# Shaping a nanobody against a Bacilli nuclease-domain protein

An aspartate on one of the target's helices stands out at this site: side chains from all three CDR loops of the starting nanobody reach it. The target is a Phage-Barnase-EndoU-ColicinE5/D-RelE like nuclease 3 domain-containing protein from Bacilli, possibly just one domain of it.

Target sequence: MELVIKIIGSISEDIKRKLGIKTDINNIIMSDGFIKHLEKRNHQNMYKYLDNVSDIIKNPDYIGVNPREKSASLEYVKLYEDNVLLGIKIDIKKDYFYIAIMHEISNLKLSQRIKNKRLIKFDKK

Starting nanobody: QLQLVESGGGLVQAGGSMRLSCAASRNIIFYSMGWHRQAPGKQRELVAKIIARLPTYADSVKGRFTISRDNTKNTVYLQMNSLKVEDTAVYYCAARDFPTGETYWGQGTQVTVSS

This is the structural model for those sequences.
């Protein structure tokens, strides 16, 4: 079964280096499956941030890896009115990264992940 | 690249209803879709927008207008009820591409509400 997909950005080499990610894969895609999953009524307040996904990918405030995954499972966080987290996973077989989840992260949980270095501040310079 | 064609406009009496359609030339699943309007001598204003399945509305039309989309037909609709003379305008369909932020516009359809 084929997904409808669209390339929405790429992972920079700077981020790959900072997170210890070793792969030639660059492209990040969004699938129709992800849109449909989001539409199944979790977190309706996140729908408005679909217009901002490209900005989150280009200019995240925090980045990290999910320590519970054996493969590259990335977290990008952007601070808007709500704190938005994108969960990004790799599909080596299909040769891309993809957005797996989008949800709000509380200020408390964000602080904890920064303190334990699961998330680090991303600053291009 | 994305072409948008509006239809359904025309003349209607105040208190009446009208449905606008916007046909897209490509799959719209990755687009925010919207309707804007421009009355003579006024700036173009957002009327309604739909991101995925979440609609939002300008205060002036809330409760009277309903935006919907059918991704299988690449079509967006605006159901307009309880029309007022001040709703008279050219209505434009708009599509904003999530990845690039590029916005595409239709050529517009006239809606005229007579008292």
């Amino acid at each position: 079964m084929e997904l409808v997909i669209k390339i929405i950005g790429s992972i920079s080499e700077d981020i790959k280096r900072k997170l210890g990610i070793k792969t030639d894969i660059n492209n990040i895609i969004m699938s129709d499956g992800f849109i449909k999953h989001l539409e199944k009524r979790n977190h309706q307040n996140m729908y408005k941030y679909l217009d901002n996904v490209s900005d989150i990918i280009k200019n995240p405030d925090y980045i990290g890896v999910n320590p519970r995954e054996k493969s590259a499972s990335l977290e990008y966080v952007k601070l808007y009115e709500d704190n938005v987290l994108l969960g990004i996973k790799i599909d080596i077989k299909k040769d891309y990264f993809y957005i797996a989840i989008m949800h709000e992260i509380s200020n408390l949980k964000l602080s904890q992940r920064i303190k334990n270095k699961r998330l680090i501040k991303f600053d291009k310079k | 690249q994305l072409q948008l064609v509006e239809s359904g406009g025309g003349l209607v009496q105040a208190g009446g209803s009208m449905r606008l359609s916007c046909a897209a030339s490509r799959n719209i699943i990755f687009y925010s879709m919207g309707w804007h309007r421009q009355a003579p001598g006024k700036q173009r204003e957002l009327v309604a927008k739909i991101i995925a399945r979440l609609p939002t509305y300008a205060d002036s039309v809330k409760g009277r207008f309903t935006i919907s989309r059918d991704n299988t037909k690449n079509t967006v609709y605006l159901q307009m009820n309880s029309l007022k003379v001040e709703d008279t305008a050219v209505y434009y369909c708009a599509a904003r591409d999530f990845p690039t932020g590029e916005t595409y516009w239709g050529q517009g359809t006239q809606v005229t509400v007579s008292s």

Numbering runs sequentially along each chain, not by an antibody scheme. That aspartate is target D51, met by binder S32, K49 and R96. All structures here come from modelling, and each effect on binding is a prediction drawn from them, not a measurement. Each mutant is compared with the parent sequence, the best design so far, and only improvements are carried forward.

## G101Q

Binder G101, in CDR3, has no stable contact with the target. With glutamine, predicted affinity rises. Q101 hydrogen-bonds to the backbone of target D51, which probably outweighs the contacts that binder K49 and R96 lose there. G101Q is kept.

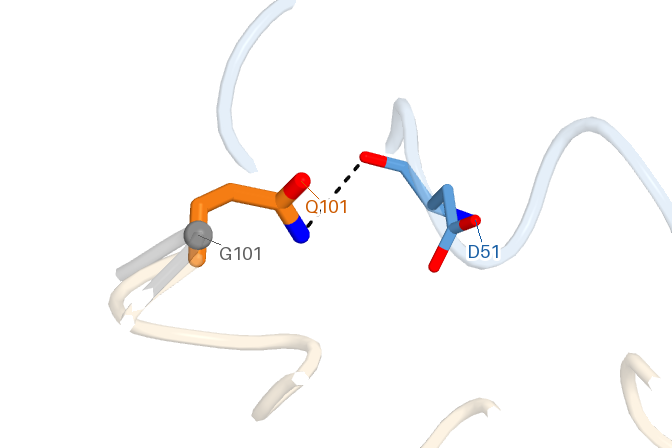
G101Q beside target D51, with the old side chain gray, the new one orange and the target blue. Here and below, any dashes link polar atoms that lie close in one sampled model; some don't hold up in repeat predictions, and the text doesn't count them.

## R53E

In CDR2, R53 lies against target E39 and Y47, hydrogen-bonding to Y47 and the E39 backbone. Reversing its charge makes predicted affinity fall sharply. No reliable bound arrangement emerges; lost hydrogen bonds and repulsion from E39 may be responsible in this parent sequence.

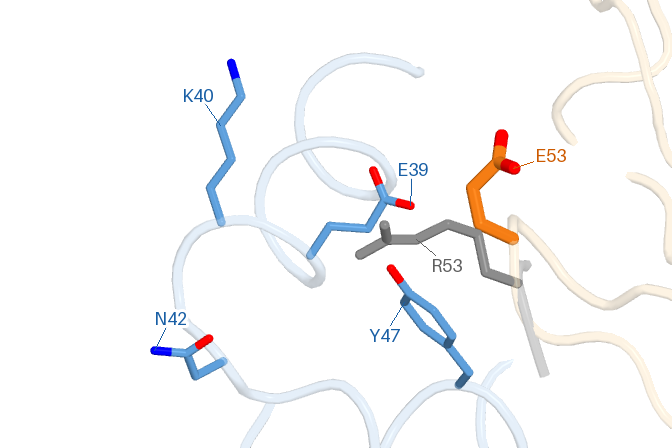
R53E with target E39, K40, N42 and Y47.

## F30Y

F30, in CDR1, nestles among target V4, I5, K6, M30, S31, D32 and I35. The predicted effect of tyrosine is strongly negative. The mutant cannot be placed with confidence, perhaps because this largely nonpolar pocket cannot accommodate a hydroxyl.

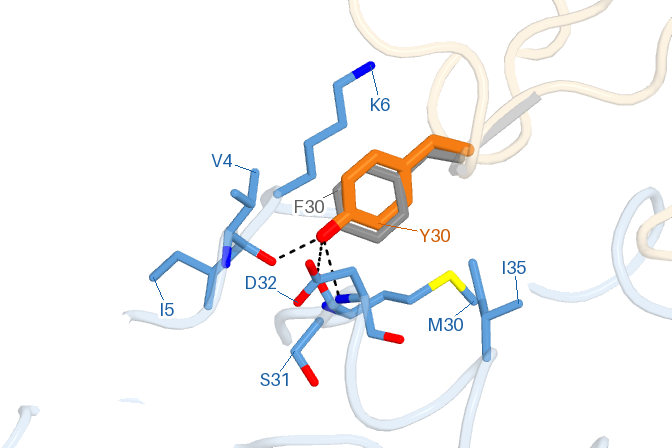
F30Y among target V4, K6, M30 and I35.

## P99F

P99, in CDR3, touches target K6 and I8, and its backbone hydrogen-bonds to target S54. Predicted affinity falls with phenylalanine. F99 keeps those contacts and adds target M30, but binder Y31 loses its hydrogen bond to K6. Proline's rigidity may matter more than extra bulk.

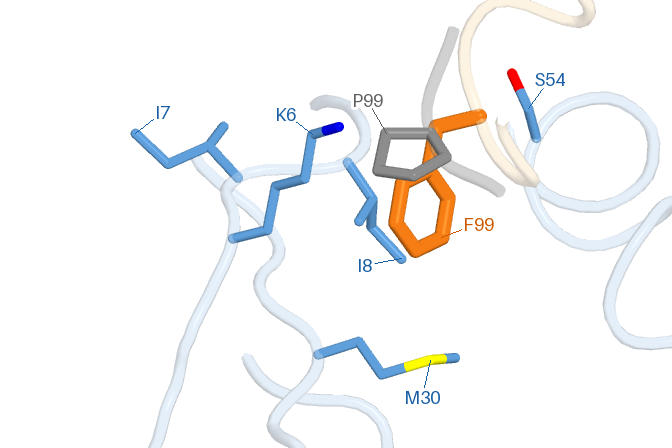
P99F with target K6, I8, M30 and S54.

## Q101Y

Tyrosine replaces binder Q101, which bonds to the backbone of target D51. The predicted effect is negative. Y101 retains that bond and adds one to target D55, while binder Y31 and R53 lose hydrogen bonds. The ring may unsettle the wider fit.

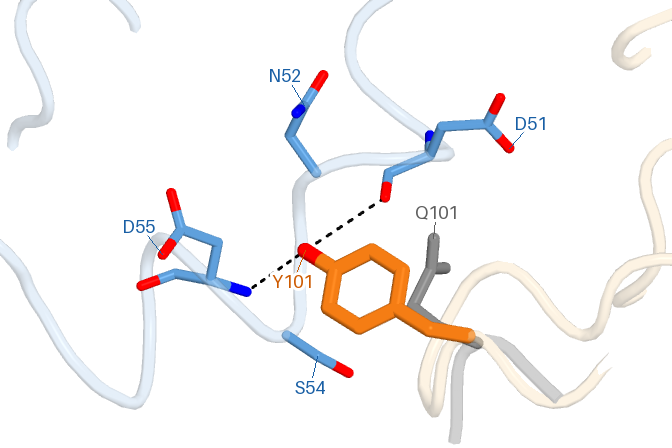
Q101Y near target D51, N52, S54 and D55.

## Q101K

The same glutamine, partner of the target D51 backbone, now becomes lysine. Predicted affinity holds about level, so glutamine stays. K101 preserves the bond and forms a salt bridge with target D55, whose value may be offset by the cost of shedding water.

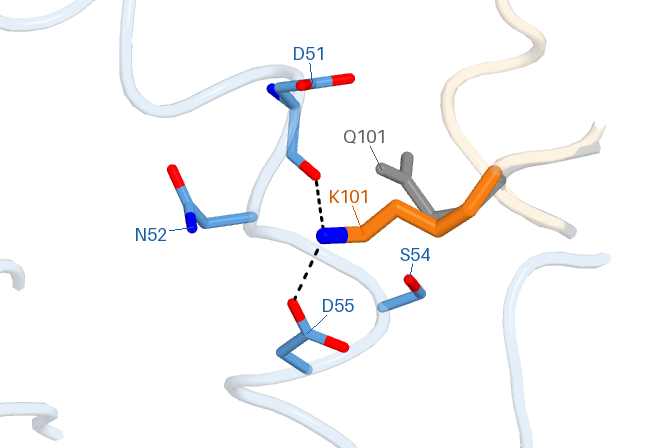
Q101K near target D51, N52, S54 and D55.

## I29W/R96N

I29, in CDR1, rests on target D32, I35 and K36, while R96, in CDR3, now lacks a steady partner. Together the mutations have a roughly neutral predicted effect and are not kept. W29 covers the same residues and N96 only grazes target D51, suggesting little useful new contact.

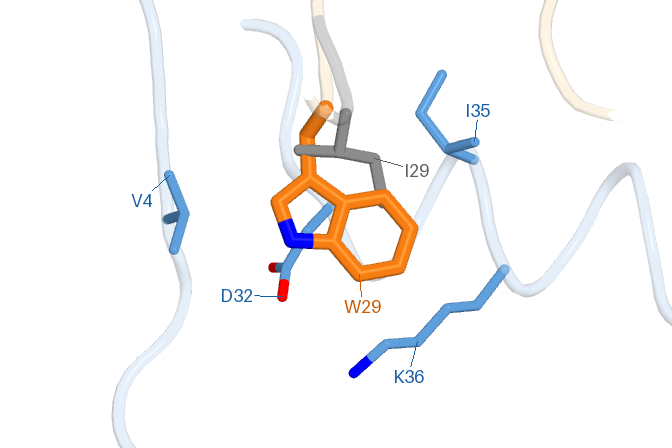
I29W with target V4, D32, I35 and K36.

## F30D/R96H

Binder F30 fills the pocket around target V4, M30 and I35; binder R96 has no lasting contact. Predicted affinity drops steeply for this mutant, and no dependable complex is obtained. Putting a charge in place of the pocket's ring is the likelier cause, though neither mutation is tested alone.

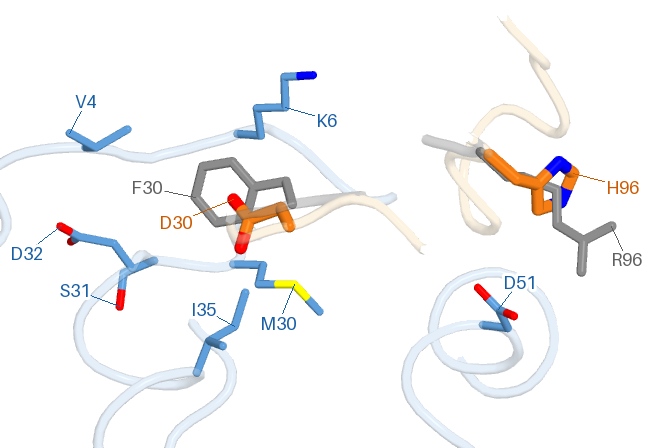
F30D/R96H superimposed on the parent's pose, with target V4, M30, I35 and D51.

## R96Y/F98W

In CDR3, R96 remains unengaged, and F98 leans on target I35, L50 and D51. The predicted effect of the pair is positive. W98 adds target M30 and a hydrogen bond to D51, Y96 brushes D51, and binder K49 regains its salt bridge. Tryptophan's broad ring and NH plausibly suit a nonpolar patch beside an acid, although the credit cannot be divided. Both mutations join the parent sequence.

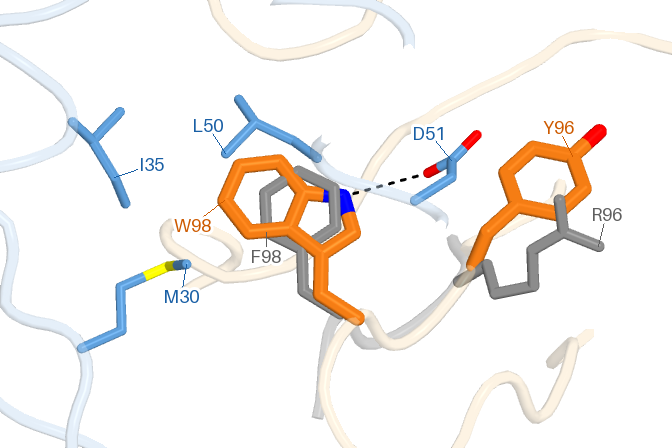
R96Y/F98W with target M30, I35, L50 and D51.

## W98F/P99F

Binder W98 contacts target M30, I35, L50 and D51, while binder P99 meets target K6, I8 and S54. With phenylalanine at both positions, predicted affinity falls. F98 retains only M30 and L50, and F99 shifts from K6 toward target I7 and G9. Losing the D51 hydrogen bond and the proline may both contribute.

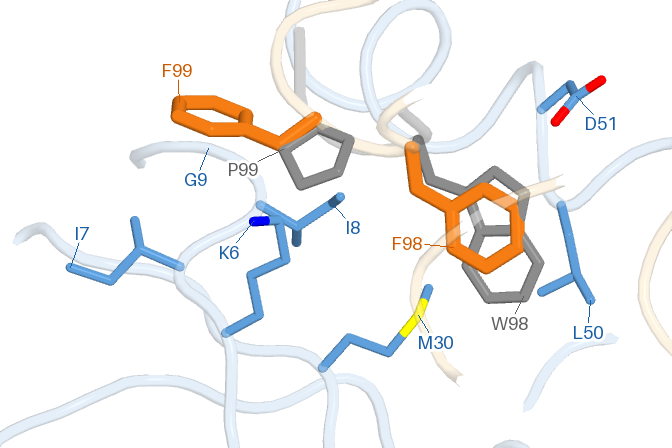
W98F/P99F with target K6, I8, M30, L50 and D51.

## I29F/L54E

Binder I29 now touches target V4 and D32, and L54, in CDR2, sits against target Y47. A large fall in predicted affinity follows these mutations. F29 loses V4, while E54 still meets Y47. Such modest changes hardly explain the drop, though a carboxylate is probably a poor partner for that ring.

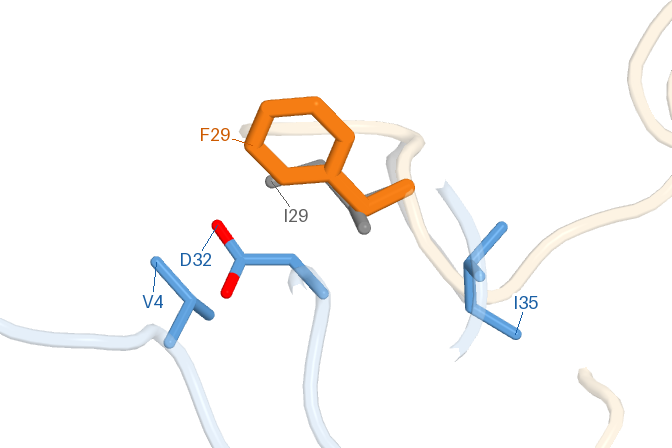
I29F with target V4, D32 and I35.

## W98F/Q101H

Binder W98 and Q101 both hydrogen-bond to target D51, and W98 also covers target M30, I35 and L50. Here the predicted effect is strongly negative. F98 keeps M30 and L50, and H101 bonds to target D55 instead. Releasing D51 at both positions is a plausible cause.

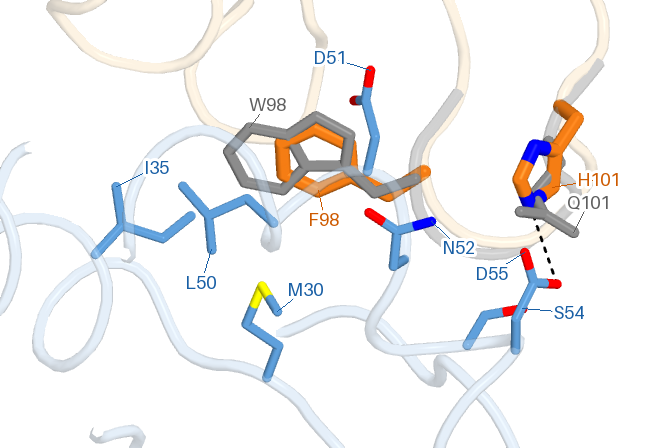
W98F/Q101H with target M30, I35, L50, D51 and D55.

## R53E alongside Y96 and W98

In the current parent sequence, binder R53 merely rests against target E39. With glutamate, predicted affinity rises, and the mutation is kept. E53 just skims target Y47, which does not explain the gain. Arginine's earlier hydrogen bonds are already gone, so replacing it may now cost less.

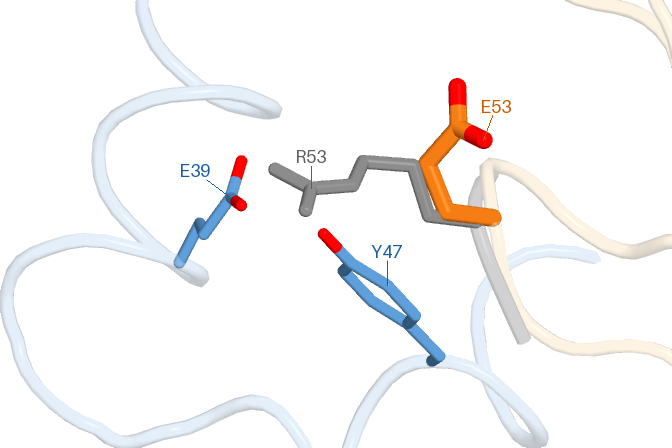
R53E with target E39 and Y47.

## L54F/Y96F

Binder L54 contacts target Y47 and K48; binder Y96 lies against target D51 and bonds to its backbone. Predicted affinity rises when both become phenylalanine. F54 meets Y47, F96 stays on D51 without the bond, and binder A52 and E53 settle against target E39 despite the like charge of E53. Aromatic packing with Y47 may help, but its share is not isolated. Both mutations are carried forward.

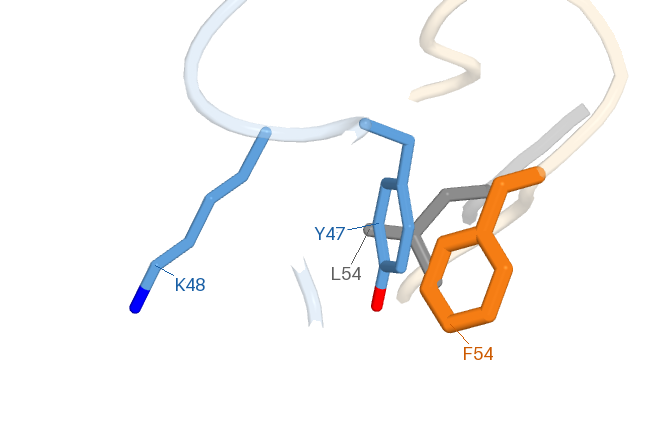
L54F with target Y47 and K48.

## F30Y/S32K

In CDR1, F30 occupies its pocket by target V4, M30 and I35, and S32 hydrogen-bonds to target D51. Predicted affinity plunges, and the mutant has no trustworthy placement. F30Y alone did the same earlier, so the part played by S32K is unknown.

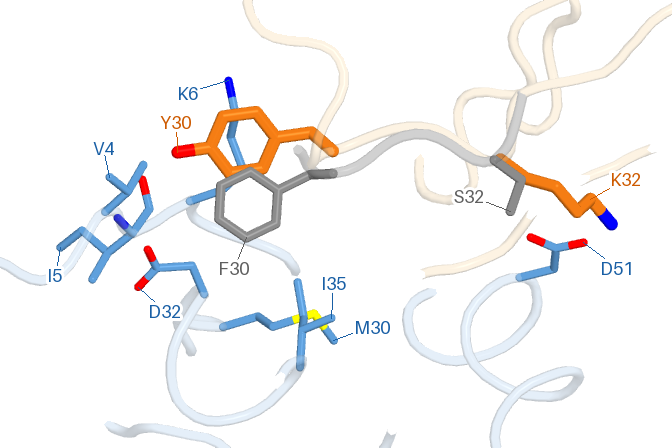
F30Y/S32K superimposed on the parent's pose, with target V4, M30, I35 and D51.

## K49H

K49, in CDR2, forms a salt bridge with target D51. Histidine has a negative predicted effect. H49 makes no persistent contact, probably because it is shorter and mostly uncharged.

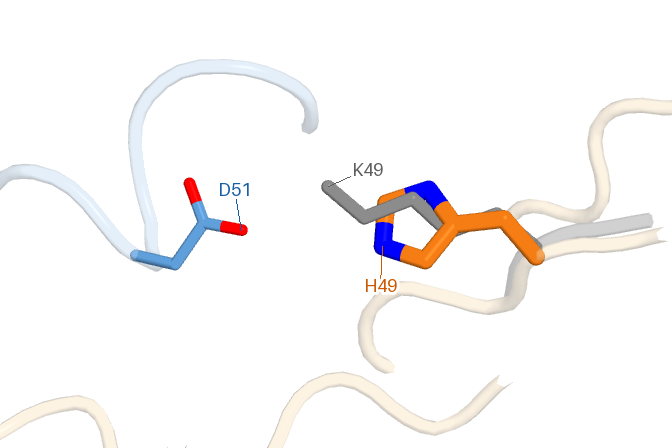
K49H beside target D51.

## What the target wants

The best design carries R53E/L54F/R96F/F98W/G101Q. Its interface is modelled confidently, and its predicted affinity is far above that of the start.

Final sequence: QLQLVESGGGLVQAGGSMRLSCAASRNIIFYSMGWHRQAPGKQRELVAKIIAEFPTYADSVKGRFTISRDNTKNTVYLQMNSLKVEDTAVYYCAAFDWPTQETYWGQGTQVTVSS

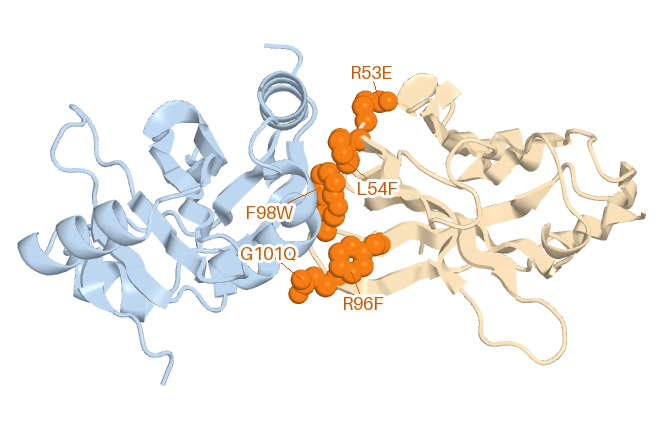
The final complex, with the target pale blue, the binder pale orange and the changed side chains as orange spheres.

The predictions favor surrounding target D51 with partners: a positive charge from binder K49, and hydrogen bonds from binder S32, W98 and a flexible polar residue at 101. They also favor phenylalanine at binder position 30 for the pocket, tryptophan at 98 over target M30, I35 and L50, and proline at binder position 99. Phenylalanines at binder positions 54 and 96 are favored as a pair, while glutamate at 53 depends on the surrounding sequence.

The predictions argue against a hydroxyl or charge at binder position 30, histidine at 49, aromatic rings at 99 or 101 and, less certainly, an acid facing target Y47.